# Side-chain choices in a minibinder for 7,8-dihydroneopterin aldolase

The target was 7,8-dihydroneopterin aldolase from Bacteroidota.

Target sequence: MQITIKLKKMRFYAYHGLLPQERITGNNFVVEIIFTADVARSLESDNVDDTINYAAVYNLVKAEMAKPSRLLEHVAGRIFSKIKASFPEITSLKVALAKLNPPVGGEVDASEVIITDNGHPQL

Starting binder: MTQIEKEILKREKAIDKFTRTIAEVEASQSSSPELRKFDEEAIEESKELIEYARKDIIKYKKQQ

Predicted structure:
């Protein structure tokens, strides 16, 4: 038995960007995490030890977002790697990281990087 | 607050944030070589940004 869990639209003020000025002044970011896990026991028992601690996932994301980086895909990669290392029971993971109002020389609401693993048969 | 004062404040806040990030990363112990490498990179980048922000503050103060 597998379930899919989302942490929707986690908001951060963080210091990521190619330009040094971006990394000093900061910007608004939104992170969304979607994961699938085998949790057969938690569906049959009301035992907190049989499920993934959502607060732990959030705090992991918060810690990585606090570390300045040049590339959004590097930040998303760190988040992906640390979640997979910390929760081996996760069978598929998607990390979406969006930078709001990116400085791209035009009017763009957000730029977003999405990392997903191949936890299922290929496309 | 003037625009120059706003730019100085942003950089002071950033220095404060990066200083705390360095302390938090140094206090934690990652369990794998890959995760420790990320921690080292984060510390080095934070130190560079503190230096950059301090230089910017000096430049802005001369414009007041």
């Amino acid at each position: 038995m597998q379930i899919t869990i989302k942490l929707k639209k986690m908001r951060f003020y963080a210091y990521h960007g190619l330009l040094p000025q971006e990394r000093i002044t900061g910007n608004n970011f939104v992170v969304e995490i979607i994961f699938t896990a085998d949790v057969a026991r938690s569906l049959e028992s009301d035992n907190v030890d049989d499920t993934i601690n959502y607060a732990a996932v959030y705090n992991l994301v918060k810690a990585e977002m606090a570390k300045p980086s040049r590339l959004l895909e590097h930040v998303a990669g760190r988040i992906f790697s640390k979640i997979k290392a910390s929760f081996p029971e996760i069978t598929s993971l998607k990390v979406a990281l969006a930078k709001l109002n990116p400085p791209v020389g035009g009017e763009v609401d957000a730029s977003e990087v999405i990392i997903t693993d191949n936890g299922h048969p290929q496309l | 607050m003037t625009q120059i004062e706003k730019e100085i404040l942003k950089r002071e806040k950033a220095i404060d944030k990066f200083t705390r990030t360095i302390a938090e990363v140094e206090a934690s112990q990652s369990s794998s070589p890959e995760l420790r490498k990320f921690d080292e990179e984060a510390i080095e980048e934070s130190k560079e940004l503190i230096e950059y922000a301090r230089k910017d503050i000096i430049k802005y103060k001369k414009q007041q």

Every structure and every effect on binding described here was computed rather than measured.

## Charged residues along helix 2

The first candidate, R11Q+E45N, was predicted to leave the binder holding the target far less tightly. Binder Arg11, in helix 1, had rested against target Ile24, while Glu45, in helix 2, formed salt bridges with target Arg23 and Arg70. The variant could not be placed reliably, but neutral asparagine cannot preserve that charge pairing. The starting design remained the incumbent.

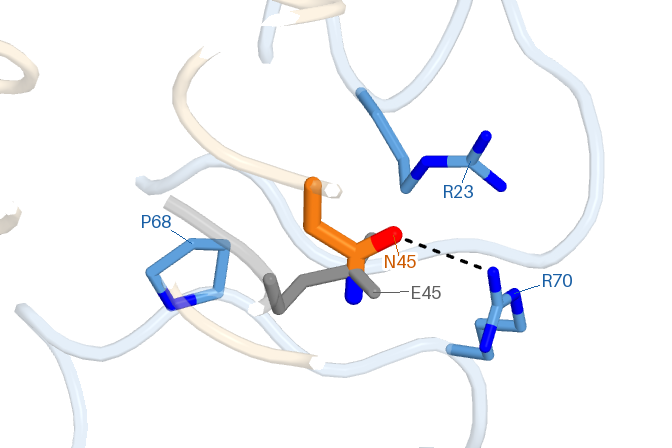
E45N beside target Arg23, Pro68 and Arg70, with the old side chain gray, the new one orange and target residues blue. These views use one predicted model apiece and draw its polar contacts as dashes; a bond that most other predictions lack is treated as absent in the text.

In the S30R+E45K variant, the computed hold on the target was far weaker. Binder Ser30, in a loop, had only grazed target Lys82. No dependable complex emerged, but the likelier culprit was Lys45, which put a positive charge where glutamate had faced the target's arginines.

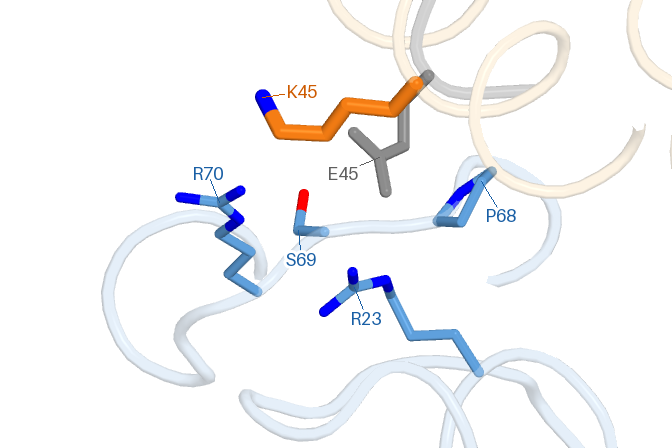
E45K with target Arg23, Pro68 and Arg70.

Introducing L35V+D39E sharply decreased predicted affinity and left the binding geometry uncertain. Binder Leu35 had leaned on target Lys82, and Asp39 had paired with target Lys67 and Lys82. Both substitutions look conservative, yet valine is shorter and less suited to helices, while glutamate may have carried the charge too far out.

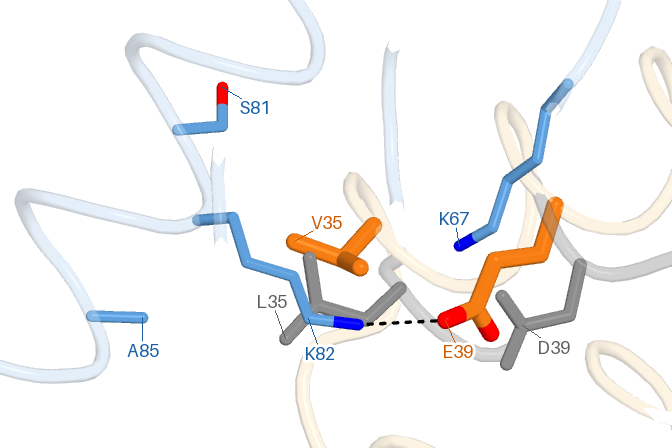
L35V+D39E near target Lys67 and Lys82.

## Around the target's Lys67 loop

The computed verdict on A42K+A53N was greatly reduced binding. In helix 2, binder Ala42 had sat against target Lys67, and Ala53 had brushed target Ile24. The new contacts were unresolved, though a lysine at 42 could plausibly both crowd and repel the target's lysine.

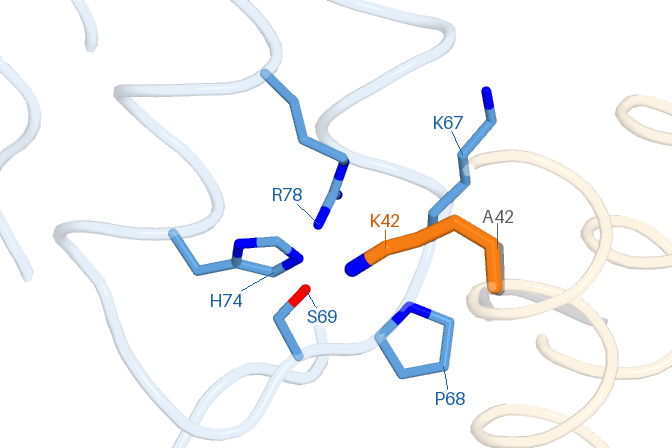
A42K laid onto the incumbent's pose, near target Lys67, His74 and Arg78.

Modeling suggested that D39N+E41Q loosened binding relative to the incumbent. Binder Asp39 had bridged to target Lys67 and Lys82, and Glu41 had hydrogen-bonded to target His74. Amides keep roughly the shape of these acids, so lost charge was a reasonable explanation, although no trustworthy structure confirmed it.

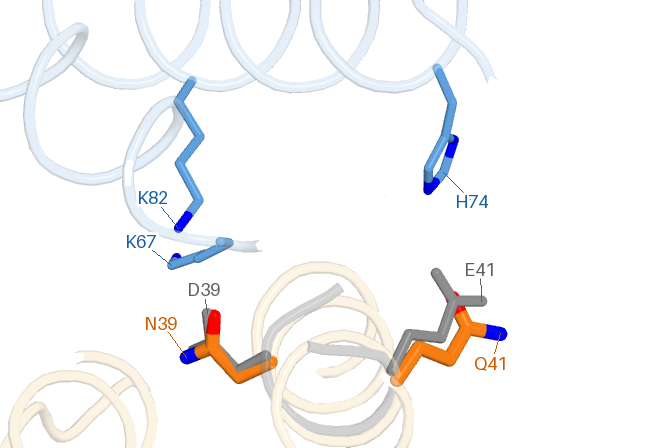
D39N+E41Q laid onto the incumbent's pose, with target Lys67, His74 and Lys82.

T21K+S46L was expected to leave the binder attached much less tightly. Binder Thr21, in helix 1, had hydrogen-bonded to the backbone of target Ala66 and touched Lys67, while Ser46, in helix 2, skimmed target Pro68. The variant's placement was unclear, but larger side chains may not have fitted so near the loop.

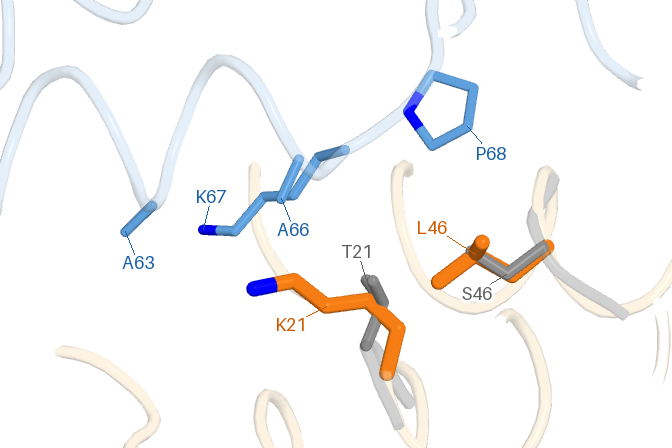
T21K+S46L beside target Ala66, Lys67 and Pro68.

## The flanks at target Thr25 and Lys82

In the K10V+L35W variant, the predicted hold was far stronger, making it the incumbent. Binder Trp35 kept leucine's contact with target Lys82 and also reached Arg78, perhaps because a broad aromatic ring lies well against long, positive side chains. In helix 1, Val10 settled against target Thr25, which lysine had hardly reached. Binder Phe38 gained target Lys67, while Arg11, Lys17 and Thr21 lost some packing. Neither substitution could be credited alone.

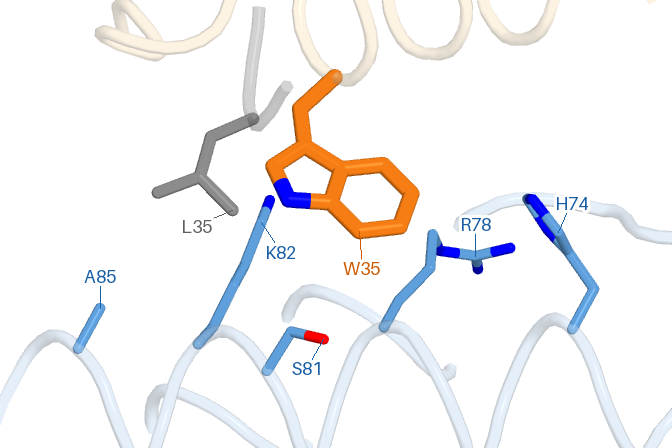
L35W with target Arg78, Lys82 and Ala85.

Introducing V10K+F38E increased predicted affinity again, and this candidate took over. The restored Lys10 still met target Thr25, and binder Arg11 and Ala14 picked up target Ile24. In helix 2, however, Glu38 only brushed target Arg78 and Lys82, where phenylalanine had nestled among Lys67, His74 and Arg78. Binder Trp35 traded target Arg78 for Ala85. A negative charge near this basic patch, or better seating of helix 1, may have offset the lost packing.

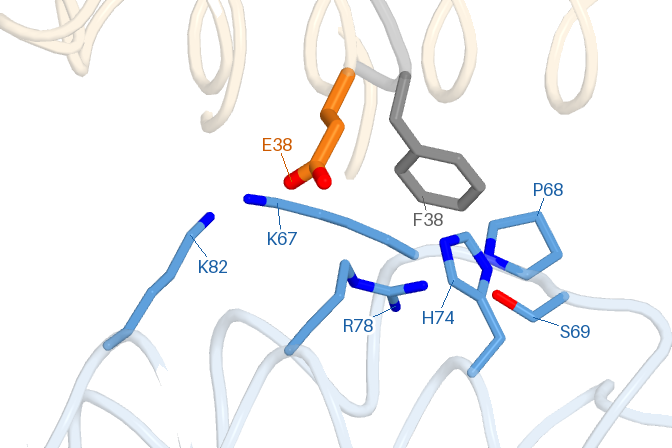
F38E among target Lys67, His74, Arg78 and Lys82.

The computed verdict on K17A+E38F was improved binding, so both substitutions were carried forward. Binder Phe38 recovered its contacts with target Lys67, His74 and Arg78, and Trp35 returned from target Ala85 to Arg78. In helix 1, Ala17 kept target Tyr15 but gave up Ala66. The restored ring may have helped, but the previous candidate had improved while losing it, so removing Lys17 could have mattered as much.

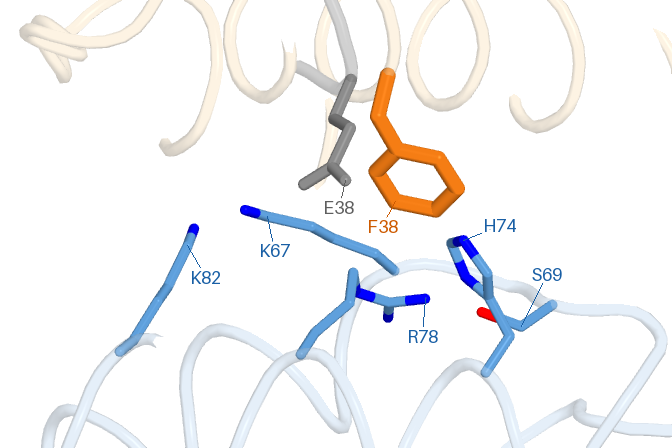
E38F among target Lys67, His74 and Arg78.

## The surface around target Tyr15 and Ile24

The modeled complex suggested that A17F+A53R greatly loosened binding versus the incumbent. Binder Phe17 touched target Ala66 as well as Tyr15, and Arg53 kept alanine's contact with target Ile24 while adding hydrogen bonds to the backbone of Arg23 and Ile24. Despite these and other gains, binder Lys10 lost target Thr25, and Arg11 lost target Ile24 and its hydrogen bond to Gln21. The added bulk may have displaced that end of helix 1.

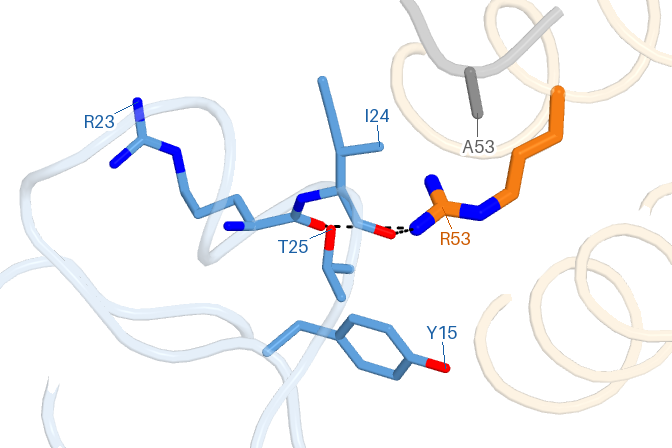
A53R beside target Arg23, Ile24 and Thr25.

R11Q+A53I was predicted to leave the binder gripping far less tightly, with no clear docking arrangement. Binder Arg11 and Ala53 had both touched target Ile24. The shorter glutamine may have missed arginine's hydrogen bond to target Gln21, or the branched isoleucine may have needed too much room.

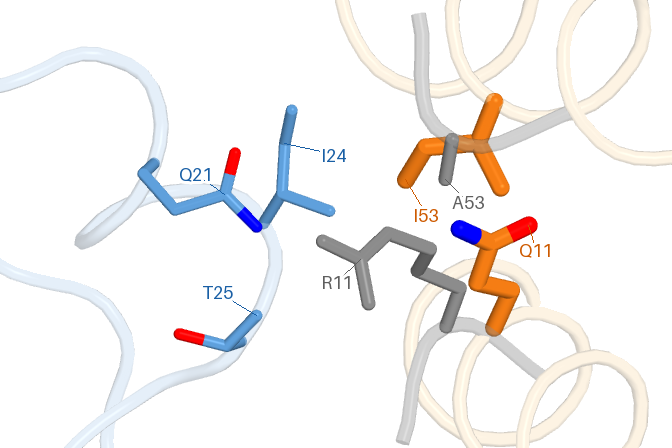
R11Q+A53I near target Gln21, Ile24 and Thr25.

In the A14L+T21K variant, the computed hold was much weaker. Binder Ala14 had been tucked against target Tyr15 and Ile24, a space that leucine might overfill. Lysine at 21 again removed the threonine that bonded to the backbone of target Ala66. Without a reliable structure, both explanations remained tentative.

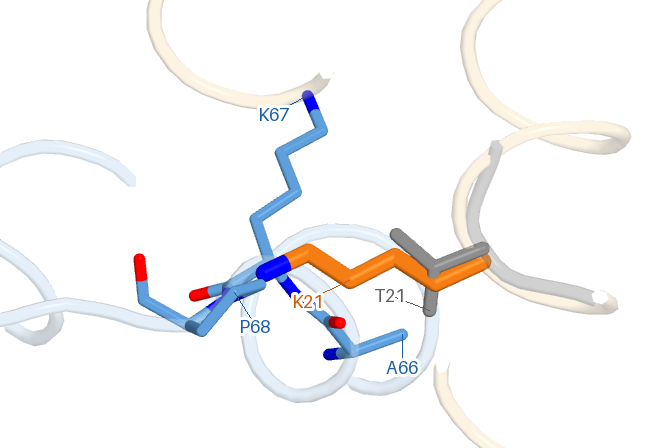
T21K laid onto the incumbent's pose, beside target Ala66, Lys67 and Pro68.

## Between target Gln21 and Pro68

Introducing S46A+L49E steeply decreased predicted affinity. Binder Ser46 had made only a glancing contact with target Pro68, whereas Leu49, a helical turn along, lay against target Arg23, Ile24 and Pro68. The new arrangement was uncertain, but burying a carboxylate in this largely nonpolar spot was probably costly, even with an arginine nearby.

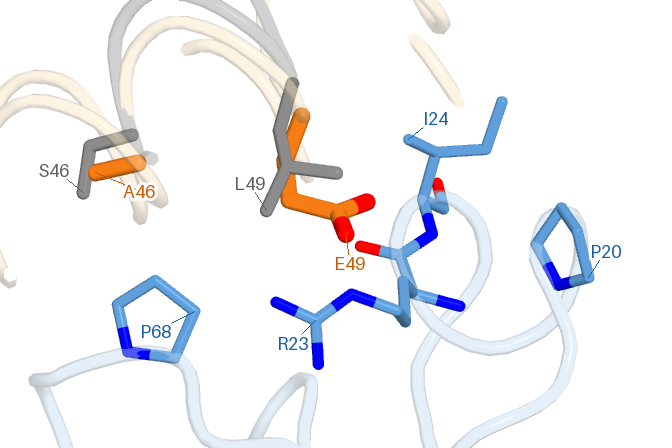
S46A+L49E laid onto the incumbent's pose, with target Arg23, Ile24 and Pro68.

The predicted verdict on L49A+Y52M was greatly reduced binding. Alanine removed most of binder Leu49's packing surface. Methionine lacked both the ring with which binder Tyr52 covered target Pro20 and Ile24 and the hydroxyl suited to its hydrogen bond with Gln21. Either loss might explain why no convincing complex appeared.

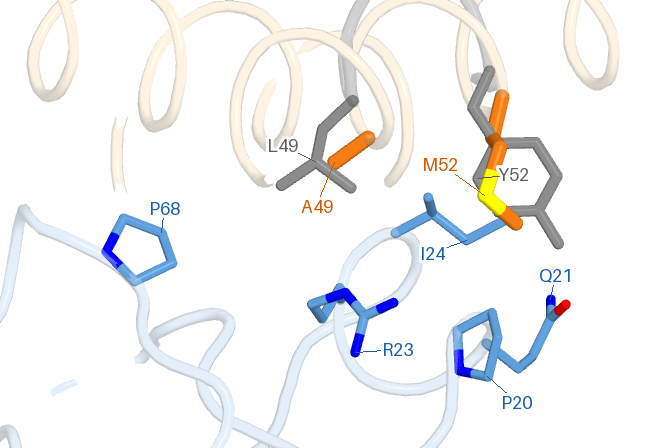
L49A+Y52M near target Pro20, Gln21, Ile24 and Pro68.

Modeling suggested that K10R+R11Q made binding far looser than the incumbent's, and it gave no settled placement. Binder Lys10 had touched target Thr25, while Arg11 engaged target Gln21 and Ile24. An arginine one position earlier points in a different direction from the helix and apparently could not stand in for Arg11.

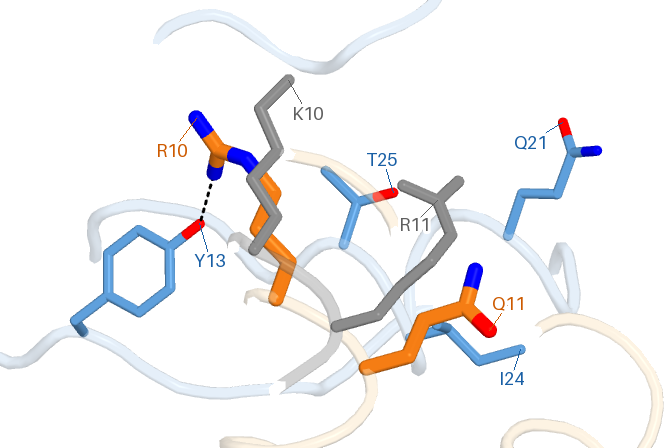
K10R+R11Q beside target Gln21, Ile24 and Thr25.

E45W+L49Y was expected to leave the binder bound far less tightly. Tryptophan could not keep binder Glu45's salt bridge to target Arg23, and tyrosine may have been too large for Leu49's place among target Arg23, Ile24 and Pro68. Where the new rings sat could not be established.

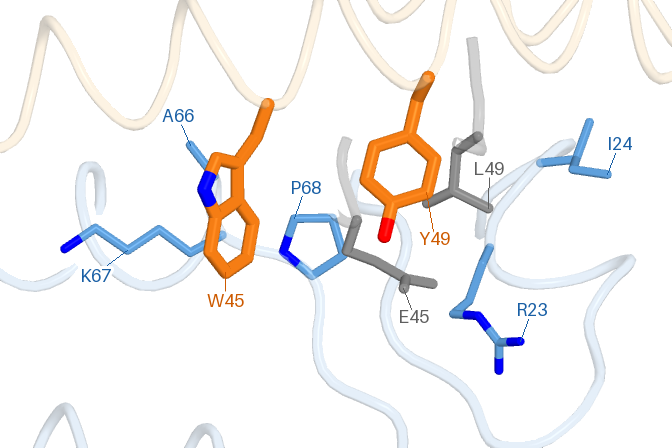
E45W+L49Y with target Arg23, Ile24 and Pro68.

## The interface as a whole

The best design came from the K17A+E38F candidate and was predicted to bind far better than the start. Because positions 10 and 38 had reverted, its net change was just K17A+L35W.

Final binder: MTQIEKEILKREKAIDAFTRTIAEVEASQSSSPEWRKFDEEAIEESKELIEYARKDIIKYKKQQ

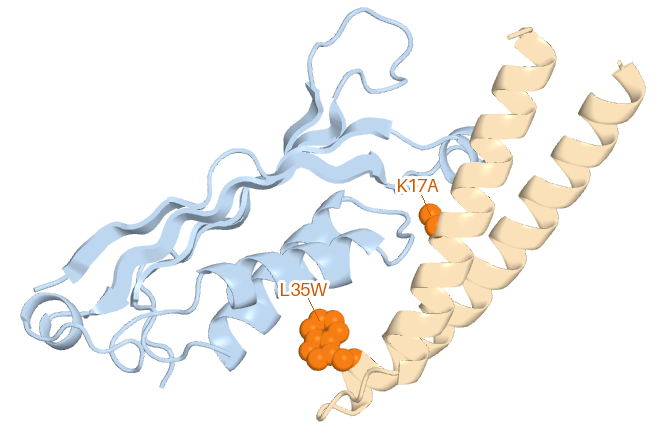
The whole final complex, with the target pale blue, the binder pale orange and the K17A+L35W side chains as orange spheres.

The predictions favored acidic binder residues opposite the target's basic ones, with Asp39 facing Lys67 and Glu45 facing Arg23. They also favored nonpolar packing around target Ile24 and Pro68, supplied by binder Leu49 and Tyr52 alongside the untested Phe18. Binder Arg11 and Tyr52 provided hydrogen bonds to target Gln21, and Thr21 to the backbone of target Ala66. The best model placed a broad tryptophan at 35 against target Arg78 and Lys82, with small alanines at 14, 17, 42 and 53. Position 38 seemed more forgiving, since phenylalanine and glutamate each appeared in an improved candidate.

Substitutions came in pairs, so these individual preferences remain inferences. The predictions nonetheless argued against neutralizing or reversing the salt-bridging acids, replacing Arg11 or Thr21, making Leu49 smaller, charged or aromatic, and putting bulky side chains where the binder's alanines sat close to the target.